Student: The target is the flavodoxin domain of menaquinone-dependent protoporphyrinogen IX oxidase from Clostridia: MKTLIIYTSQTGFTKRYAEWLAERMSGDLLDLKNAQKKSADYFKDYDAICYGGWAMAGNIVKCKWFLEKAVNWKNKRLAMFCVGGSPNDNPDVEIFLQNALTDEQKKYIRVFYCQGGFNYEKVV

The starting nanobody, numbered sequentially, is: QVQLVESGGGLVQAGGSLRLSCGASGTTSPINSAGWYRQASGKQRELVASILSSGDIEYADSVKGRFTISRDNAKNTVYLQMNSLKPEDTAVYYCKALIRGGTIEKNYWGQGTQVTVSS

Tutor: All the structures and binding effects we discuss are computed, not measured.

Student: The first step swaps the nanobody's G to K at position 35 and E to F at position 105. G35 grazes target E23, while E105 pairs backbones with target L29 and sits near E19, a like charge.

Tutor: Computed binding hardly moves, so the start remains the parent. F105 rests against target E19 and L29, and K35 hydrogen-bonds to target R24's backbone. But the pose shifts and nanobody Y37 loses its hydrogen bonds to target E23, perhaps offsetting the gains.

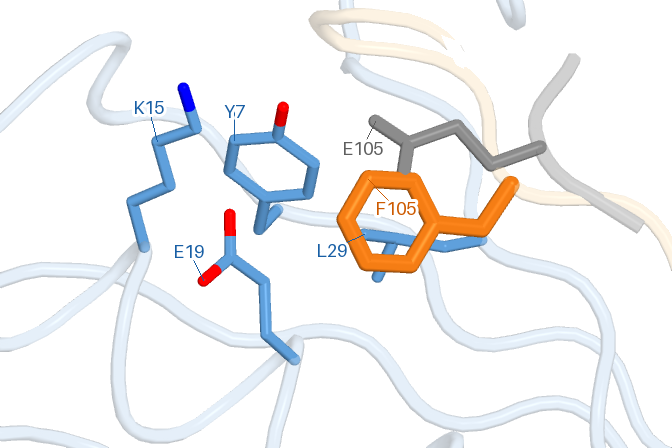
E to F at position 105 near target K15, E19 and L29, with the old side chain gray, the new orange and the target blue. Only one of the repeated predictions is pictured each time, with dashes for its possible hydrogen bonds; only those that persist from model to model count as bonds in the text.

Student: What about S to T at position 50 and K to T at position 96? S50 skims target E23 and R24; K96 salt-bridges E23 and hydrogen-bonds to S26.

Tutor: The pair is predicted to be very damaging, leaving no reliable pose. Threonine may be too short to replace lysine, though either swap could be responsible.

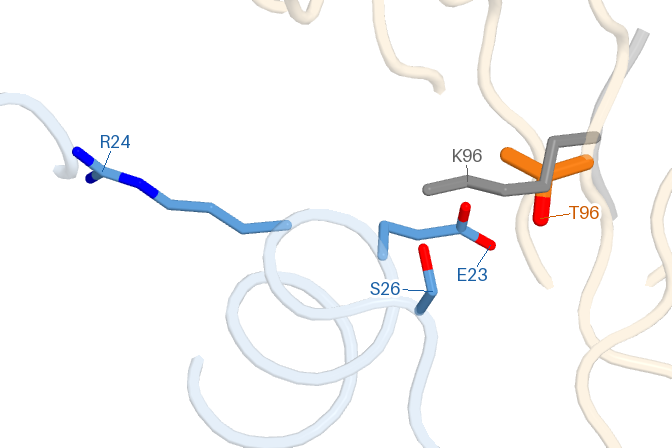
K to T at position 96, with target E23, R24 and S26.

Student: And D to I at position 56 with K to Q at position 96? Both old residues form salt bridges, to target R16 and E23 respectively.

Tutor: This is predicted to be tolerated, without displacing the parent. I56 lies against target R16 and Y120, and Q96 still reaches E23. Neither bridge appears essential, perhaps because new packing compensates.

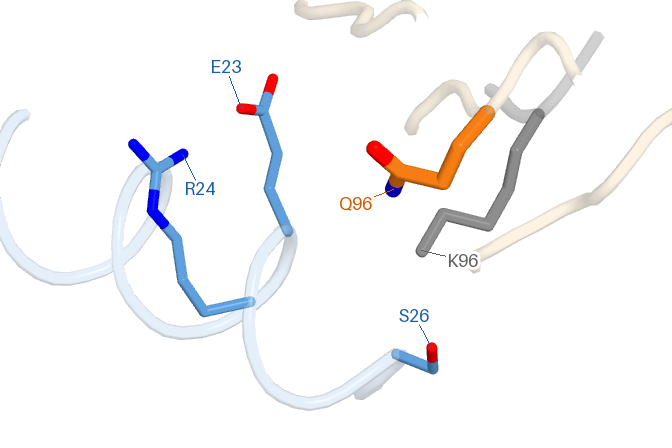
K to Q at position 96, beside target E23, R24 and S26.

Student: Next come L to F at position 98 and N to S at position 107. L98 brushes target E19, A22, G27 and L29; N107 hydrogen-bonds to the backbone of A22 and G27.

Tutor: That ranks far worse, with no trustworthy placement. Phenylalanine may crowd the site, or serine may fall short of the target backbone.

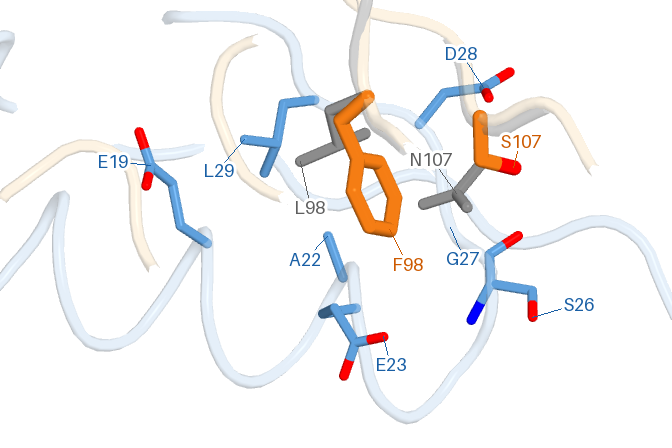
N to S at position 107 and L to F at position 98, overlaid on the parent's pose near target A22, G27 and L29.

Student: Suppose L to F at position 98 comes with K to Y at position 106, where lysine leans on target D28?

Tutor: Computed binding drops sharply, and the pose is uncertain. The shared phenylalanine becomes a suspect, though it never appears alone.

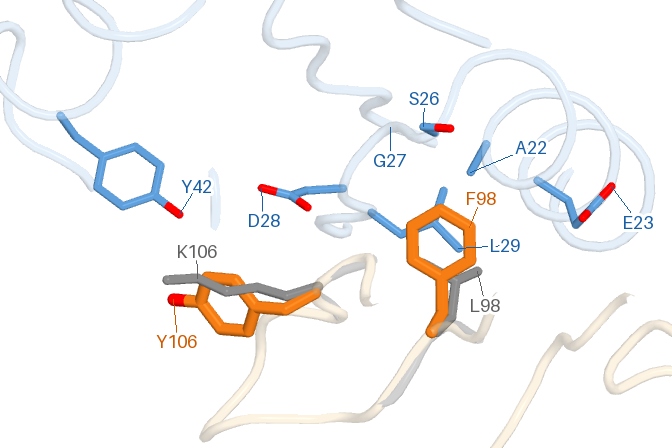
L to F at position 98 and K to Y at position 106, overlaid on the parent's pose near target A22, D28 and L29.

Student: How about L to W at position 52 and T to I at position 103? L52 nestles against target E19, W20, F118 and Y120; T103 touches N34 and hydrogen-bonds to K38.

Tutor: They are expected to hurt badly, and no convincing complex emerges. Tryptophan may be too large, and isoleucine cannot supply threonine's hydrogen bond.

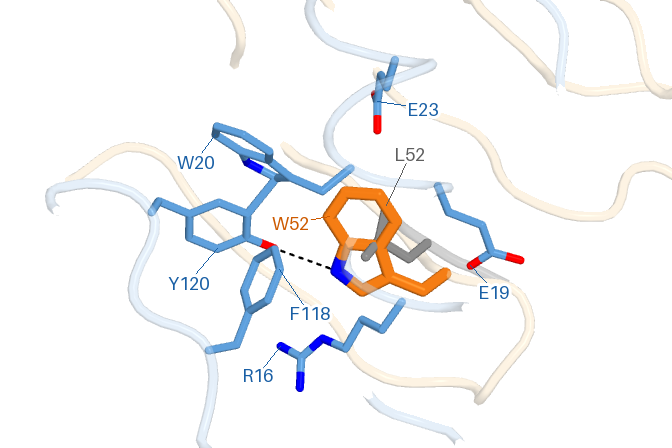
L to W at position 52, among target E19, W20, F118 and Y120.

Student: Now E to D at position 105, beside target L29 and E19, and N to Y at position 107, which bonds to the target's backbone?

Tutor: The modelled interaction gets much weaker, without a dependable pose. Aspartate keeps the negative charge near target E19, while tyrosine may not fit asparagine's space.

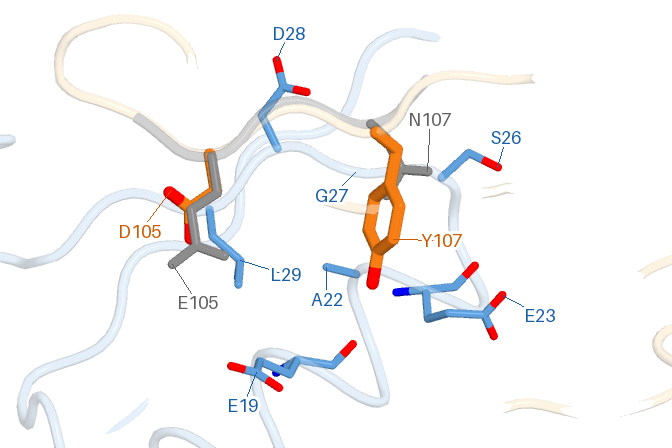
N to Y at position 107 and E to D at position 105, overlaid on the parent's pose near target E19, G27 and L29.

Student: Take G to D at position 35, close to target E23, and L to I at position 52, against the target's aromatic patch.

Tutor: This ranks far worse and finds no clear placement. Aspartate could repel target E23, or isoleucine's earlier branching could spoil the fit.

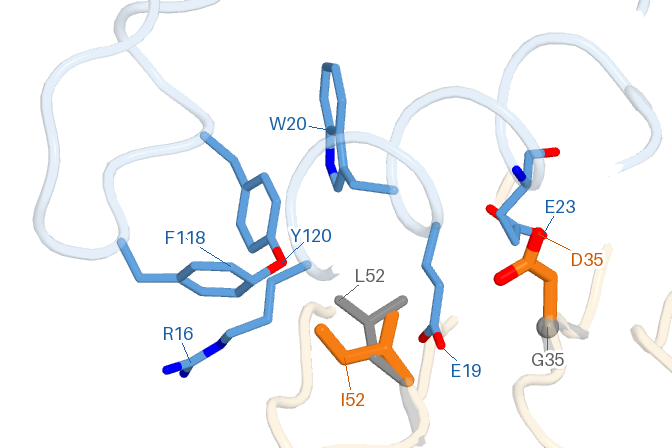
L to I at position 52 and G to D at position 35, overlaid on the parent's pose near target W20, E23 and Y120.

Student: What of S to H at position 53 and S to Y at position 54? S53 hydrogen-bonds to target E19, and S54 touches R16.

Tutor: Predicted binding falls steeply, and the pose is unresolved. Two rings may be too bulky this close to the target helix.

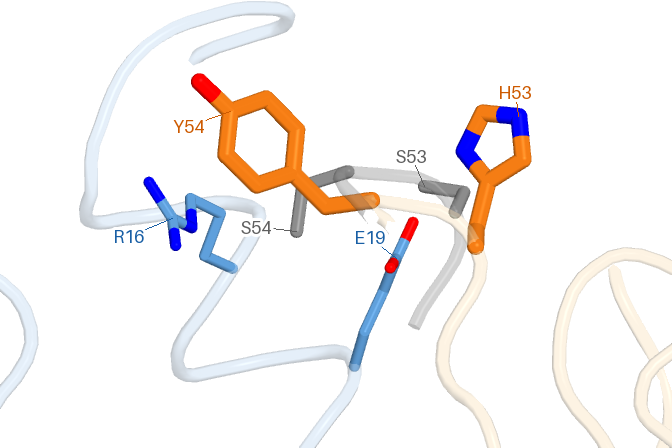
S to Y at position 54 and S to H at position 53, with target R16 and E19.

Student: Then S to A at position 33 and I to Y at position 104? S33 grazes target E19; I104 sits against D28 and L30.

Tutor: The pair ranks worse, with no credible pose. The target strand may suit a compact hydrophobic neighbor, but the alanine could also matter.

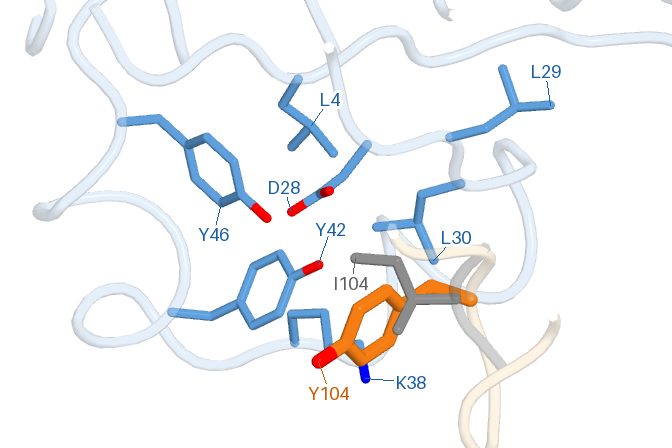
I to Y at position 104, near target D28, L30 and Y42.

Student: Consider L to M at position 52, by target W20 and Y120, and N to H at position 107, bonded to the backbone of target A22 and G27.

Tutor: Computed binding is about level, and the parent stays. M52 contacts target E19, W20 and E23 but leaves F118 and Y120. H107 loses those bonds but lies against target S26 and G27, keeping its backbone bond to D28. Flexibility at 52 and modest size at 107 probably preserve the fit.

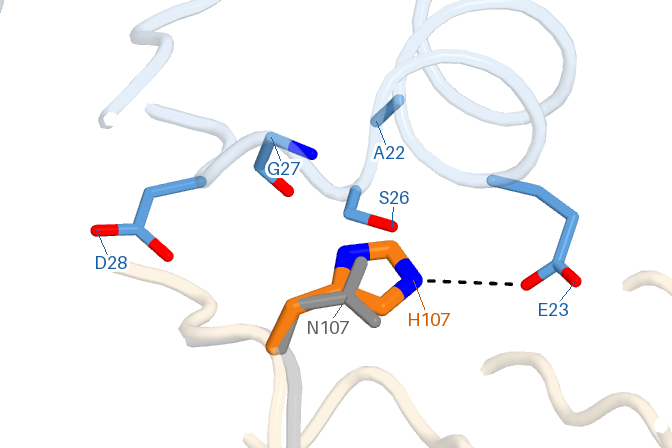
N to H at position 107, beside target S26, G27 and D28.

Student: And S to E at position 53, the partner of target E19, with E to M at position 58? E58 hydrogen-bonds to target W20 and salt-bridges R24.

Tutor: These are predicted to be highly damaging, with no settled pose. Glutamate would face a like charge, and methionine cannot replace E58's polar bonds.

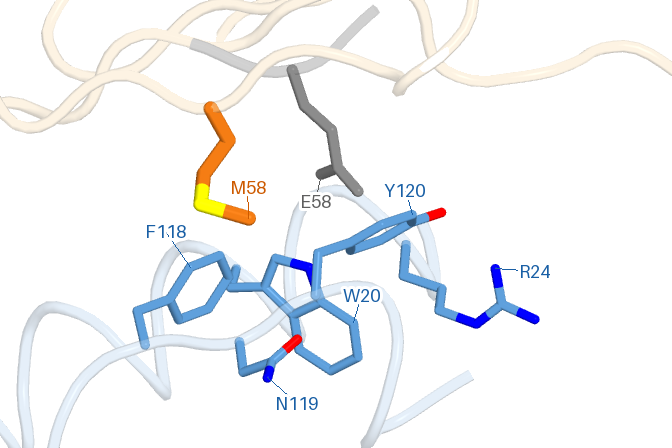
E to M at position 58, with target W20, R24 and Y120.

Student: What if L to W at position 52, near target W20, accompanies T to L at position 103, which bonds to target K38?

Tutor: It ranks far worse, and placement is unreliable. Both tryptophan variants also put a hydrophobic residue beside target K38, so the causes remain entangled.

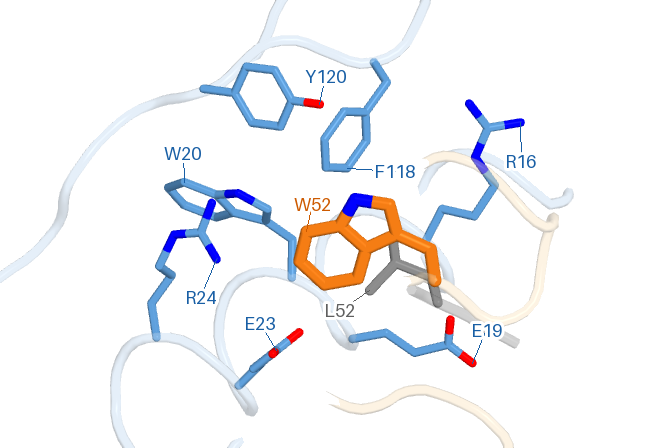
L to W at position 52, near target R16, W20 and Y120.

Student: Next is S to Y at position 53 and K to H at position 106, which contact target E19 and D28 respectively.

Tutor: The modelled interaction weakens greatly, leaving the pose in doubt. Position 53 may lack room for a ring, and mostly neutral histidine offers target D28 little attraction.

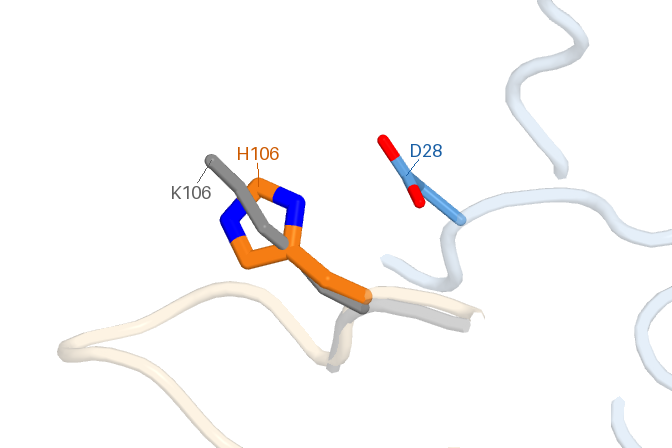
K to H at position 106, with target D28.

Student: How do T to D at position 103 and E to L at position 105 fare? T103 meets target N34 and K38; E105 lies along L29, near E19.

Tutor: Computed binding goes up, and both swaps enter the new parent. D103 salt-bridges target K38 and still touches N34. L105 keeps the backbone pairing and packing with target L29, without the like charge near E19. Both plausibly help, though charge removal brought no net gain in the F105 variant.

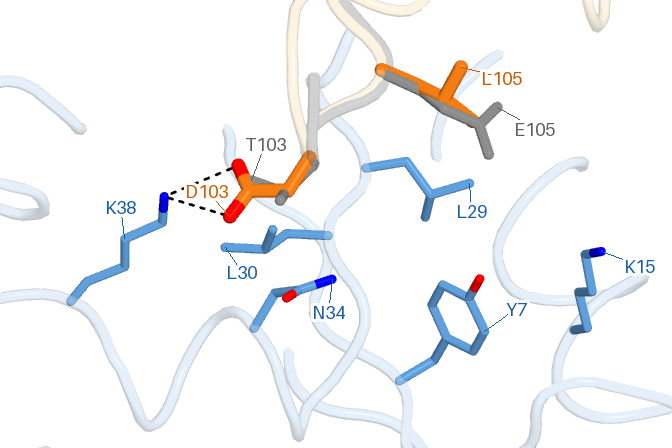
E to L at position 105 and T to D at position 103, with target L29, N34 and K38.

Student: From that parent, what about S to Y at position 53, bonded to target E19, and I to R at position 104, against target D28 and L30?

Tutor: They are expected to hurt severely, and no firm pose appears. Every replacement of S53 so far is larger and comes in a much poorer design, suggesting tight space. Arginine may also suit target L30 poorly.

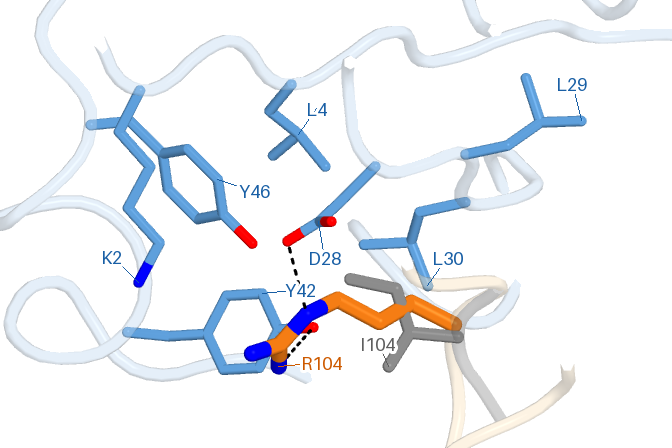
I to R at position 104, near target K2, D28 and L30.

Student: And K to R at position 96 with G to Q at position 101? K96 engages target E23 and S26; G101 has no lasting contact.

Tutor: This is predicted to be advantageous and becomes the parent. R96 keeps the bridge to target E23 and hydrogen-bonds to the backbone of A22 and G27, as nanobody N107 loses its G27 bond. Nanobody K106 now salt-bridges target D28, and L98 meets L29. Arginine's broad hydrogen-bonding tip is a likely reason, but Q101, which makes no steady contact, could affect the loop's shape.

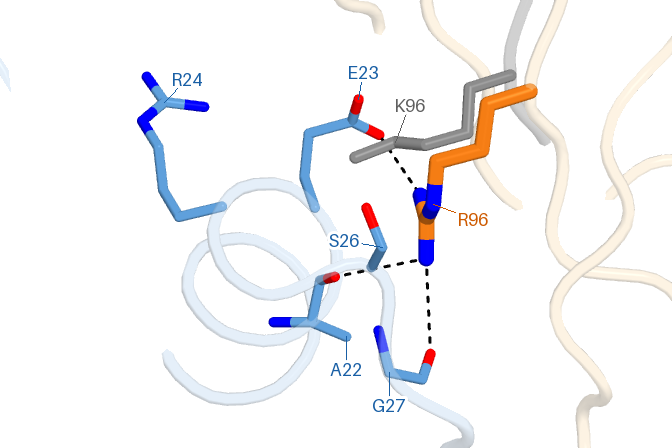
K to R at position 96, with target A22, E23, S26 and G27.

Student: What about A to R at position 34, which skims target E23, and S to Y at position 54, against target R16?

Tutor: That ranks worse, so the parent stands. R34 still only grazes target E23, Y54 still touches R16, and nanobody S33 gains contacts with E19 and E23. These contacts do not explain the decline.

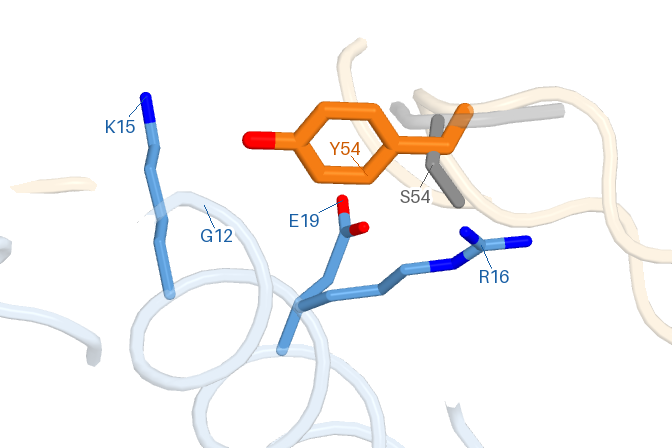
S to Y at position 54, near target K15, R16 and E19.

Student: Which design is best overall?

Tutor: The one carrying R96, Q101, D103 and L105. It ranks far better than the start, with moderate confidence in its predicted interface: QVQLVESGGGLVQAGGSLRLSCGASGTTSPINSAGWYRQASGKQRELVASILSSGDIEYADSVKGRFTISRDNAKNTVYLQMNSLKPEDTAVYYCRALIRQGDILKNYWGQGTQVTVSS

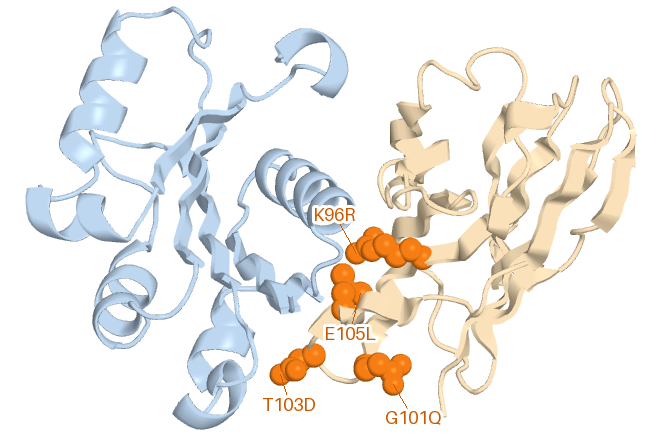
The whole final complex, with the target pale blue, the nanobody pale orange and the changed side chains as orange spheres.

Student: So what does this target want from a binder?

Tutor: Along the target helix, the predictions favor CDR2 with small serines at 53 and 54 facing target E19 and R16, leucine or methionine at 52 against W20, and acids at 56 and 58 for R16 and R24, though 56 also accepts isoleucine. The nanobody's framework Y37 and a long donor at 96, preferably arginine, engage target E23.

Along the target strand, they favor CDR3 with an acid at 103 for target K38, aliphatic residues at 104 and 105 against L30 and L29, lysine at 106 for D28, and asparagine or histidine at 107 by S26.

Since swaps come in pairs, individual blame is tentative. Still, the predictions favor avoiding larger residues at nanobody positions 53 and 54, tryptophan or isoleucine at 52, phenylalanine at 98, bulk at 104, hydrophobic residues at 103, and acids facing target E19 or E23.